Scientist: The target is a bacterial DUF494 domain-containing protein.

Target sequence: MLEQLRAAIVAVLNGANIGTFYPKERFSKNMNTLKEMYGQGEGIAGGYIRLKRRKRQNPYATRTTKTYTFDVVFLQSFVDDDSSQVAFEDAIDALDDAFAVDPLLSDLVDDLDDGDDTGLILDDQTPVMFCGVLCHQARMHLTVNVSS

Starting minibinder: SNYRILKVEVRPEKNMSEKQAKEYEKALNAAAKKINKKGLDLQEQMQDMFGAVQALAKLAPDADFLATVELINLKTGDILPVQIESPQLKHN

Colleague: Every structure and outcome here is a computed prediction, with nothing measured in a lab.

Scientist: The first trial changes the binder's V to S at position 82. Tell me what that does to affinity.

Colleague: It lowers predicted affinity sharply. In the parent, our best design so far, V82 sits on the third strand against target P127, V128 and L134. The serine variant has no reliable pose, but I infer that a small hydroxyl is a poor match for that greasy patch. V82 stays.

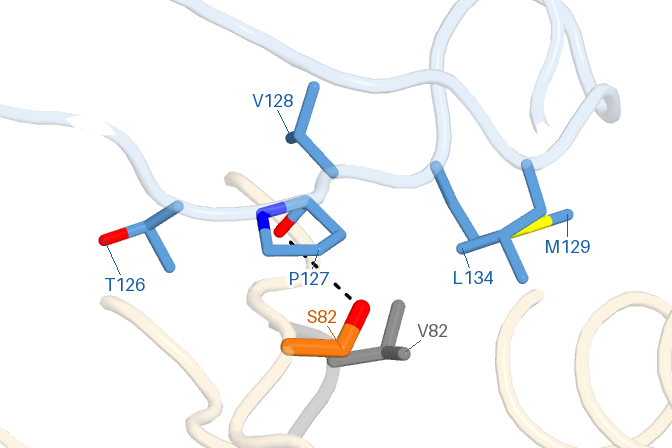
V to S at position 82, with the old side chain gray, the new one orange, and target residues including P127, V128 and L134 blue. Here and below, any dashes link polar atoms that lie close in one sampled model; a bond that most other predictions lack is treated as absent in the text.

Scientist: Do L to R at position 42, M to F at 46 and F to Y at 50 undermine what the parent does well?

Colleague: Yes, predicted binding suffers badly. The parent's three residues line the second helix: L42 meets target F78, D80 and L134, M46 meets target M129 and L134, and F50 meets target M31, M129 and G132. The variant cannot be placed with confidence. Burying arginine's charge may be costly, though no single change is isolated. None is kept.

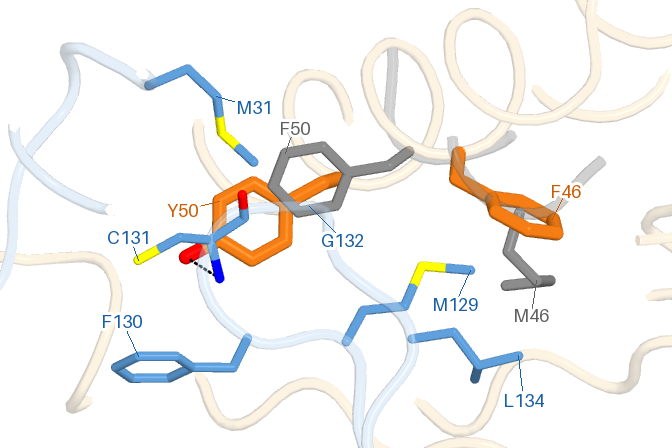
F to Y at position 50 and M to F at 46, with target M31, M129, G132 and L134.

Scientist: After L to Y at position 42 and M to V at 46, does the binder attach better?

Colleague: No, it is predicted to attach far less well, so the parent stands. Again there is no trustworthy pose. Tyrosine might crowd the space beside target F78 and L134, or the shorter valine might fail to reach target M129.

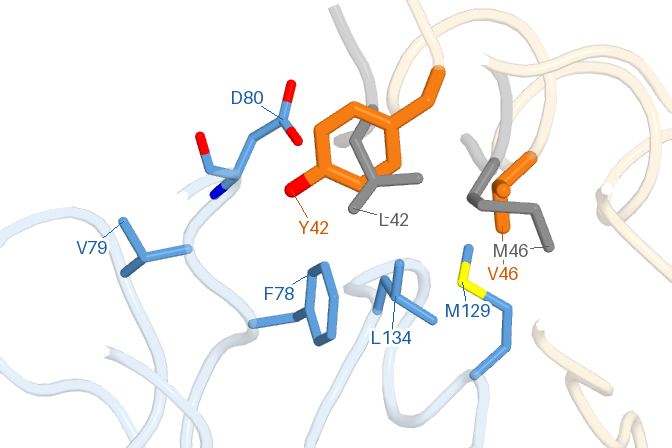
L to Y at position 42 and M to V at 46, with target F78, D80, M129 and L134.

Scientist: Comment on whether M to W at position 46 with H to W at 91 favours binding.

Colleague: Predicted binding is about the same, and neither is kept. Binder W46 still covers target M129 and L134 and adds a hydrogen bond to the target's G132 backbone, so a large ring seems to fit. Binder loop residue 91 moves from target F27 to K29. Meanwhile, binder F50 loses target M31 and binder I84 loses target M129, perhaps offsetting the gains.

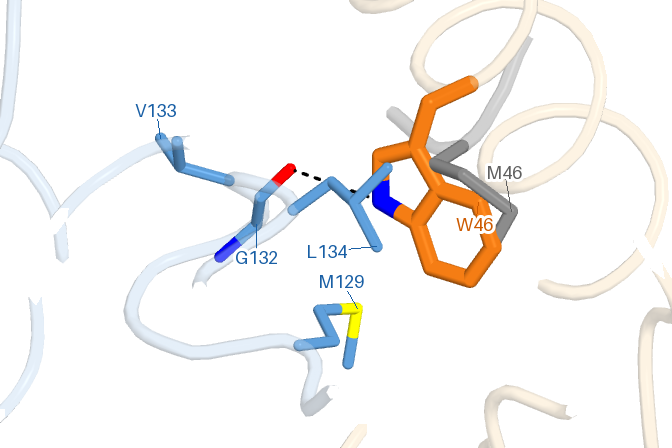
M to W at position 46, with target M129, G132, V133 and L134.

Scientist: Where does Q to K at position 43 with V to M at 82 stand relative to the parent?

Colleague: Behind it in predicted binding, so both are dropped. Binder Q43 hydrogen-bonds to the backbone of target F78 and L134, whereas lysine only grazes them. Binder M82 retains target P127 and L134 but trades V128 for F78. Losing the amide's bonds is a plausible cause, though methionine may share the blame.

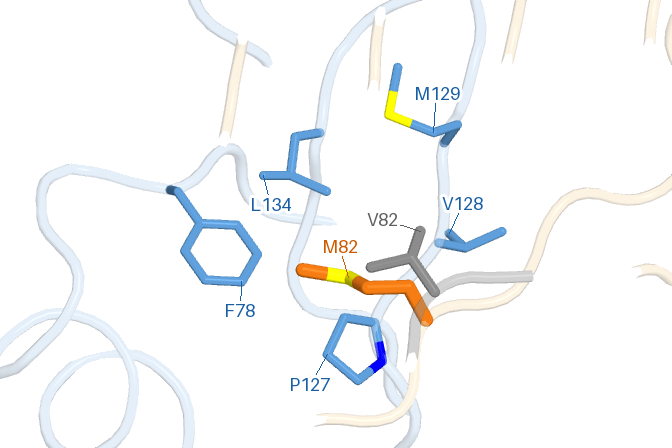
V to M at position 82, with target F78, P127, V128 and L134.

Scientist: Tell me what K to Y at position 90 and H to N at 91 do to affinity.

Colleague: They lower it in the prediction. Binder loop residue 90, previously without a lasting contact, now hydrogen-bonds to the target's M129 backbone. Binder N91 only brushes target F27, where histidine rests in the parent. That lost ring contact might matter, but the contacts don't settle it. The parent stays.

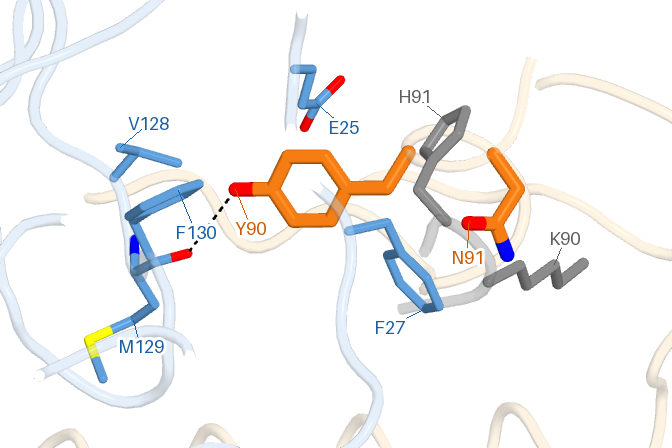
H to N at position 91 and K to Y at 90, with the old binder overlaid on the new pose near target E25, F27 and M129.

Scientist: Does F to L at position 50 undermine the parent's binding?

Colleague: No, it builds on it: predicted binding improves, and this becomes the parent. Leucine keeps target M129 while giving up M31 and G132. Elsewhere, binder N2 gains a hydrogen bond to target D80, and binder Y3 settles against target F78. Perhaps less bulk on the helix lets the binder seat more comfortably.

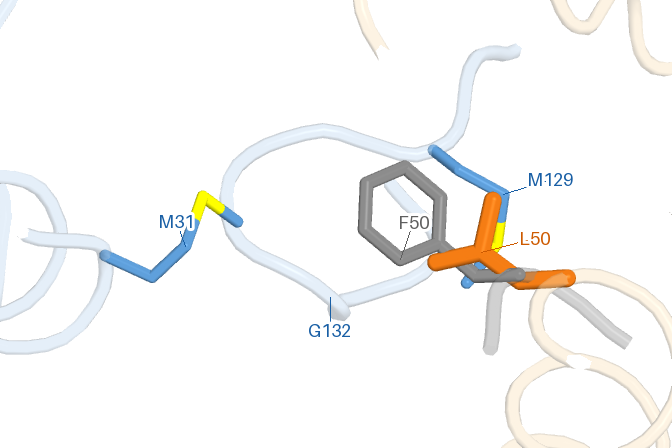
F to L at position 50, with target M31, M129 and G132.

Scientist: With D to S at position 64, H to D at 91 and N to S at 92, does it attach better?

Colleague: No, it is expected to attach about as before, so the parent remains. Of these binder residues, only N92 even skims the target, at K29, and none of the replacements holds a contact. There seems little to lose here.

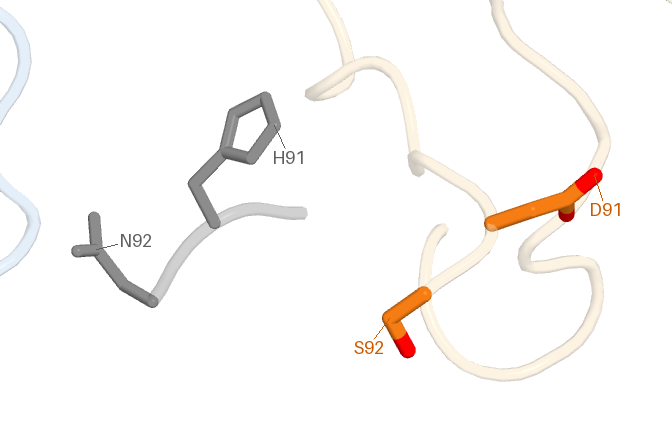
N to S at position 92 and H to D at 91, with the old binder overlaid on the new pose and no target residue near enough to draw.

Scientist: Do Q to Y at position 43, P to E at 81 and Q to L at 83 favour or disfavour binding?

Colleague: Neither, as modelled, and they are not carried forward. Binder Y43 forfeits glutamine's hydrogen bonds, while E81, like the proline, makes only glancing contact. Binder L83 turns a loose approach into packing against target T126 and V128, with backbone hydrogen bonds to P127 and M129. The contacts of binder N2 and Y3 disappear. Gains and losses may cancel.

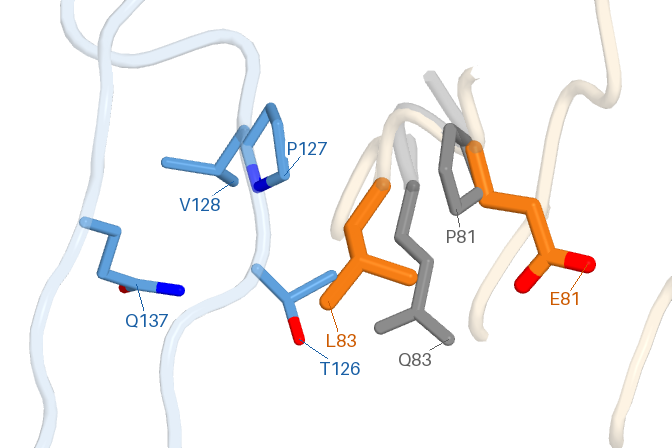
Q to L at position 83 and P to E at 81, with target T126, P127, V128 and Q137.

Scientist: Where does Q to H at position 83 stand on its own?

Colleague: Level with the parent in predicted binding, so Q83 stays. Like glutamine, histidine only brushes target T126, P127 and V128, and the faint contact with M129 goes.

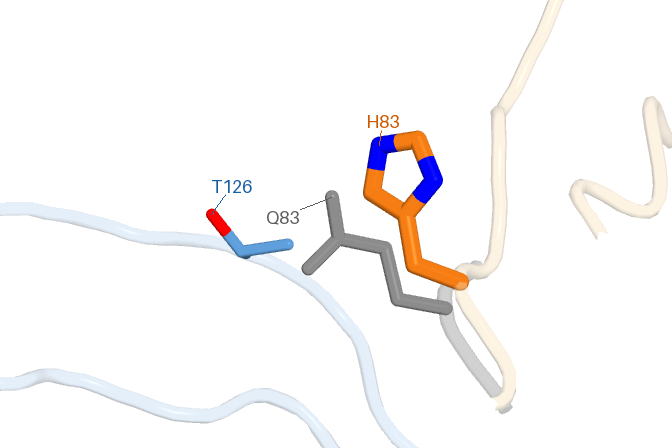
Q to H at position 83, with target T126.

Scientist: Tell me what I to F at position 5, T to N at 76 and H to D at 91 do to affinity.

Colleague: They lower computed affinity and are dropped. Binder positions 5 and 76 have no stable target contact before or after, and D91 merely grazes target K29. Binder N2 loses a hydrogen bond to target D80, but that also happens without penalty in another trial. The contacts leave this result unexplained.

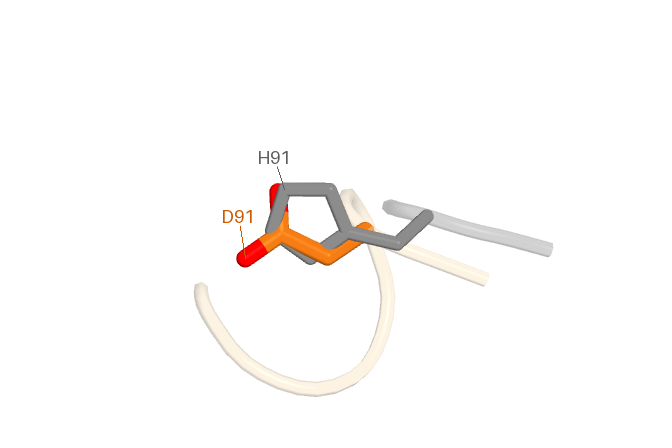
H to D at position 91, with no target residue close enough to show.

Scientist: Do Y to F at position 24, D to E at 64 and K to D at 75 undermine the parent?

Colleague: No, the variant keeps pace in the prediction, without replacing it. None of these positions engages the target in either form. Even so, binder Q83 gains backbone bonds to target P127 and M129, while binder N2 and Y3 release target D80 and F78. That exchange evidently can occur without a change at the interface.

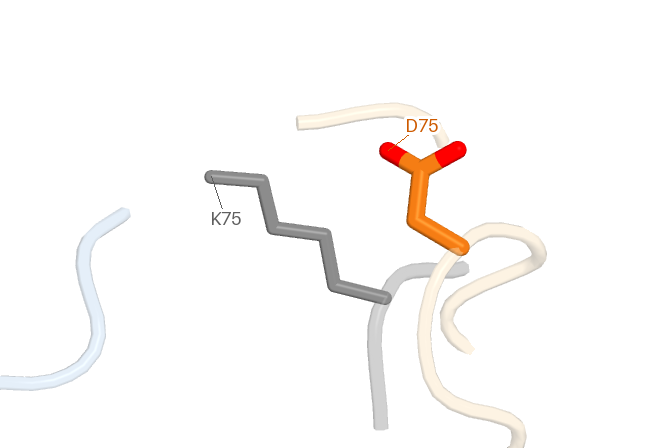
K to D at position 75, with no target residue within drawing range.

Scientist: After L to A at position 50 and P to S at 87, does the binder attach better?

Colleague: No, modelled attachment is about as before, and the parent stays. Alanine still reaches target M129, and binder loop position 87 remains unengaged. Binder Q83 again bonds to the target backbone as binder N2 and Y3 let go. Position 50 appears to need little bulk.

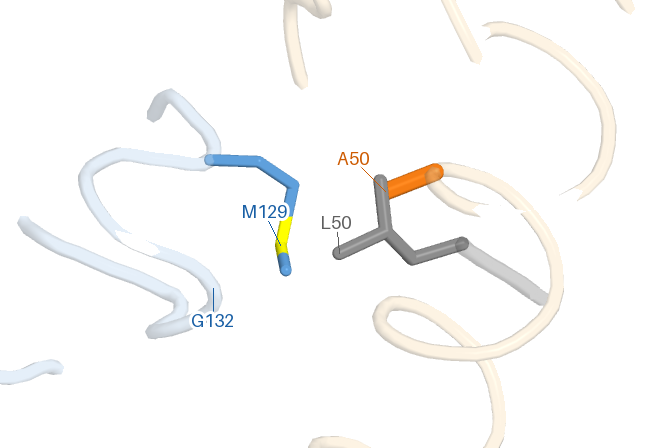
L to A at position 50, with target M129 and G132.

Scientist: Comment on whether L to F at position 42 with I to V at 84 favours binding.

Colleague: It strongly disfavours predicted binding, leaving no dependable pose, and both are dropped. In the parent, L42 nestles among target F78, D80 and L134, and I84 leans on target M129. A rigid ring may not fit where leucine does, though shortening residue 84 could also contribute.

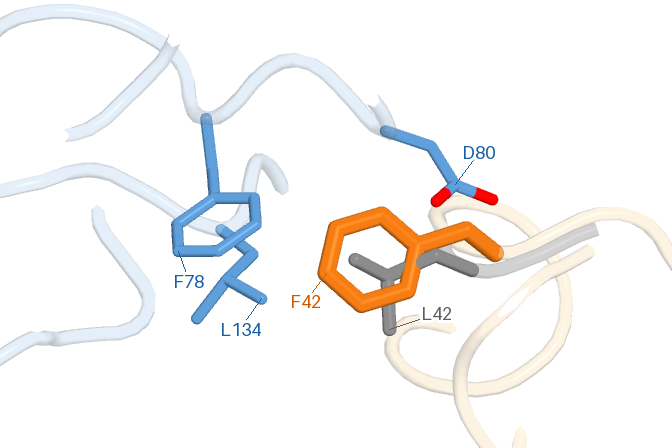
L to F at position 42, with target F78, D80 and L134.

Scientist: Where does the variant with D to K at position 78, Q to H at 83 and N to T at 92 stand?

Colleague: Ahead in predicted binding, and it becomes the parent. Binder K78 hydrogen-bonds to the backbone of target D81, where aspartate has no steady contact, and binder Y3 and N73 also bond to that target residue. Binder H83 now lies against target T126 and V128 and pairs backbones with P127 and M129. Binder residue 92 still only skims target K29. Since H83 alone is neutral, I suspect that swapping negative for positive charge near the target's acidic loop helps, but no trial isolates it.

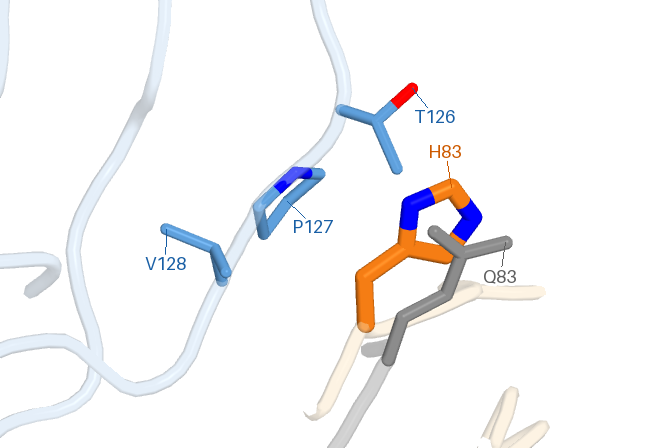
Q to H at position 83, with target T126, P127 and V128.

Scientist: Tell me what L to S at position 50 and L to W at 80 do to affinity.

Colleague: They raise predicted affinity, and both are kept. Binder L80 rests only on target F78, whereas tryptophan spreads across F78, D81, Q85 and P127 and hydrogen-bonds to D81. Its broad ring and NH donor seem suited to this partly greasy, partly acidic surface. Binder S50 maintains the contact with target M129. The contacts point toward tryptophan, but the two changes can't be separated.

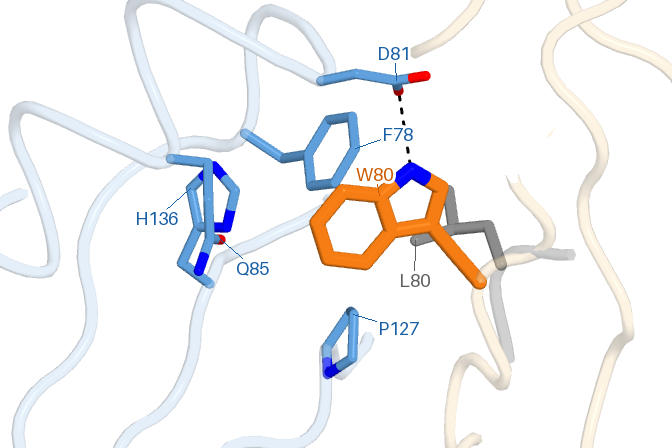
L to W at position 80, with target F78, D81, Q85, P127 and H136.

Scientist: Which design is best overall?

Colleague: That one, carrying S50, K78, W80, H83 and T92. It is predicted to bind far better than the start, with a confidently modelled interface.

Its sequence: SNYRILKVEVRPEKNMSEKQAKEYEKALNAAAKKINKKGLDLQEQMQDMSGAVQALAKLAPDADFLATVELINLKTGKIWPVHIESPQLKHT

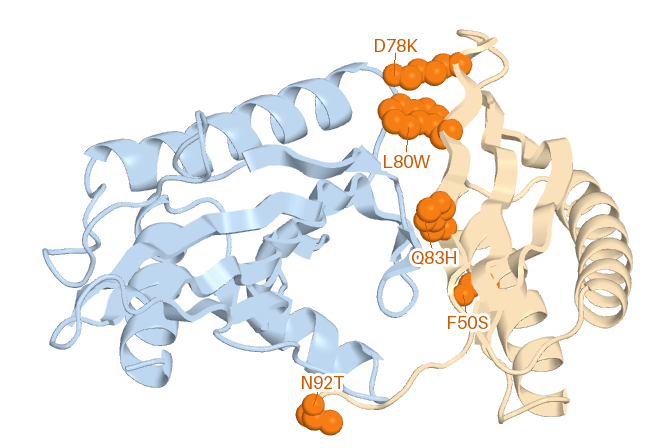
The whole final complex, with the target pale blue, the binder pale orange, and side chains that differ from the start as orange spheres.

Scientist: What does this target want from a binder?

Colleague: The predictions favour hydrophobic cover over target F78, P127, M129 and L134, supplied by binder L42 and M46 on the helix and V82 and I84 on the strand. Binder position 46 seems to tolerate tryptophan. Position 50 does better with leucine than phenylalanine, and accepts alanine or serine alongside other changes.

Around that core, they favour hydrogen bonds to the target's backbone: from the binder's Q43 amide to F78 and L134, its Q47 amide to G132, and its backbone at 83 to P127 and M129. Target D81 is best served by a cluster of hydrogen-bonding partners, binder Y3, N73, T76 and W80, with K78 alongside and the W80 ring extending onto the hydrophobic patch.

They argue against serine at binder position 82, and against lysine at 43 combined with methionine at 82. Charged or aromatic replacements for binder L42 also look best avoided, since each comes with a large predicted loss, although always in company with other changes.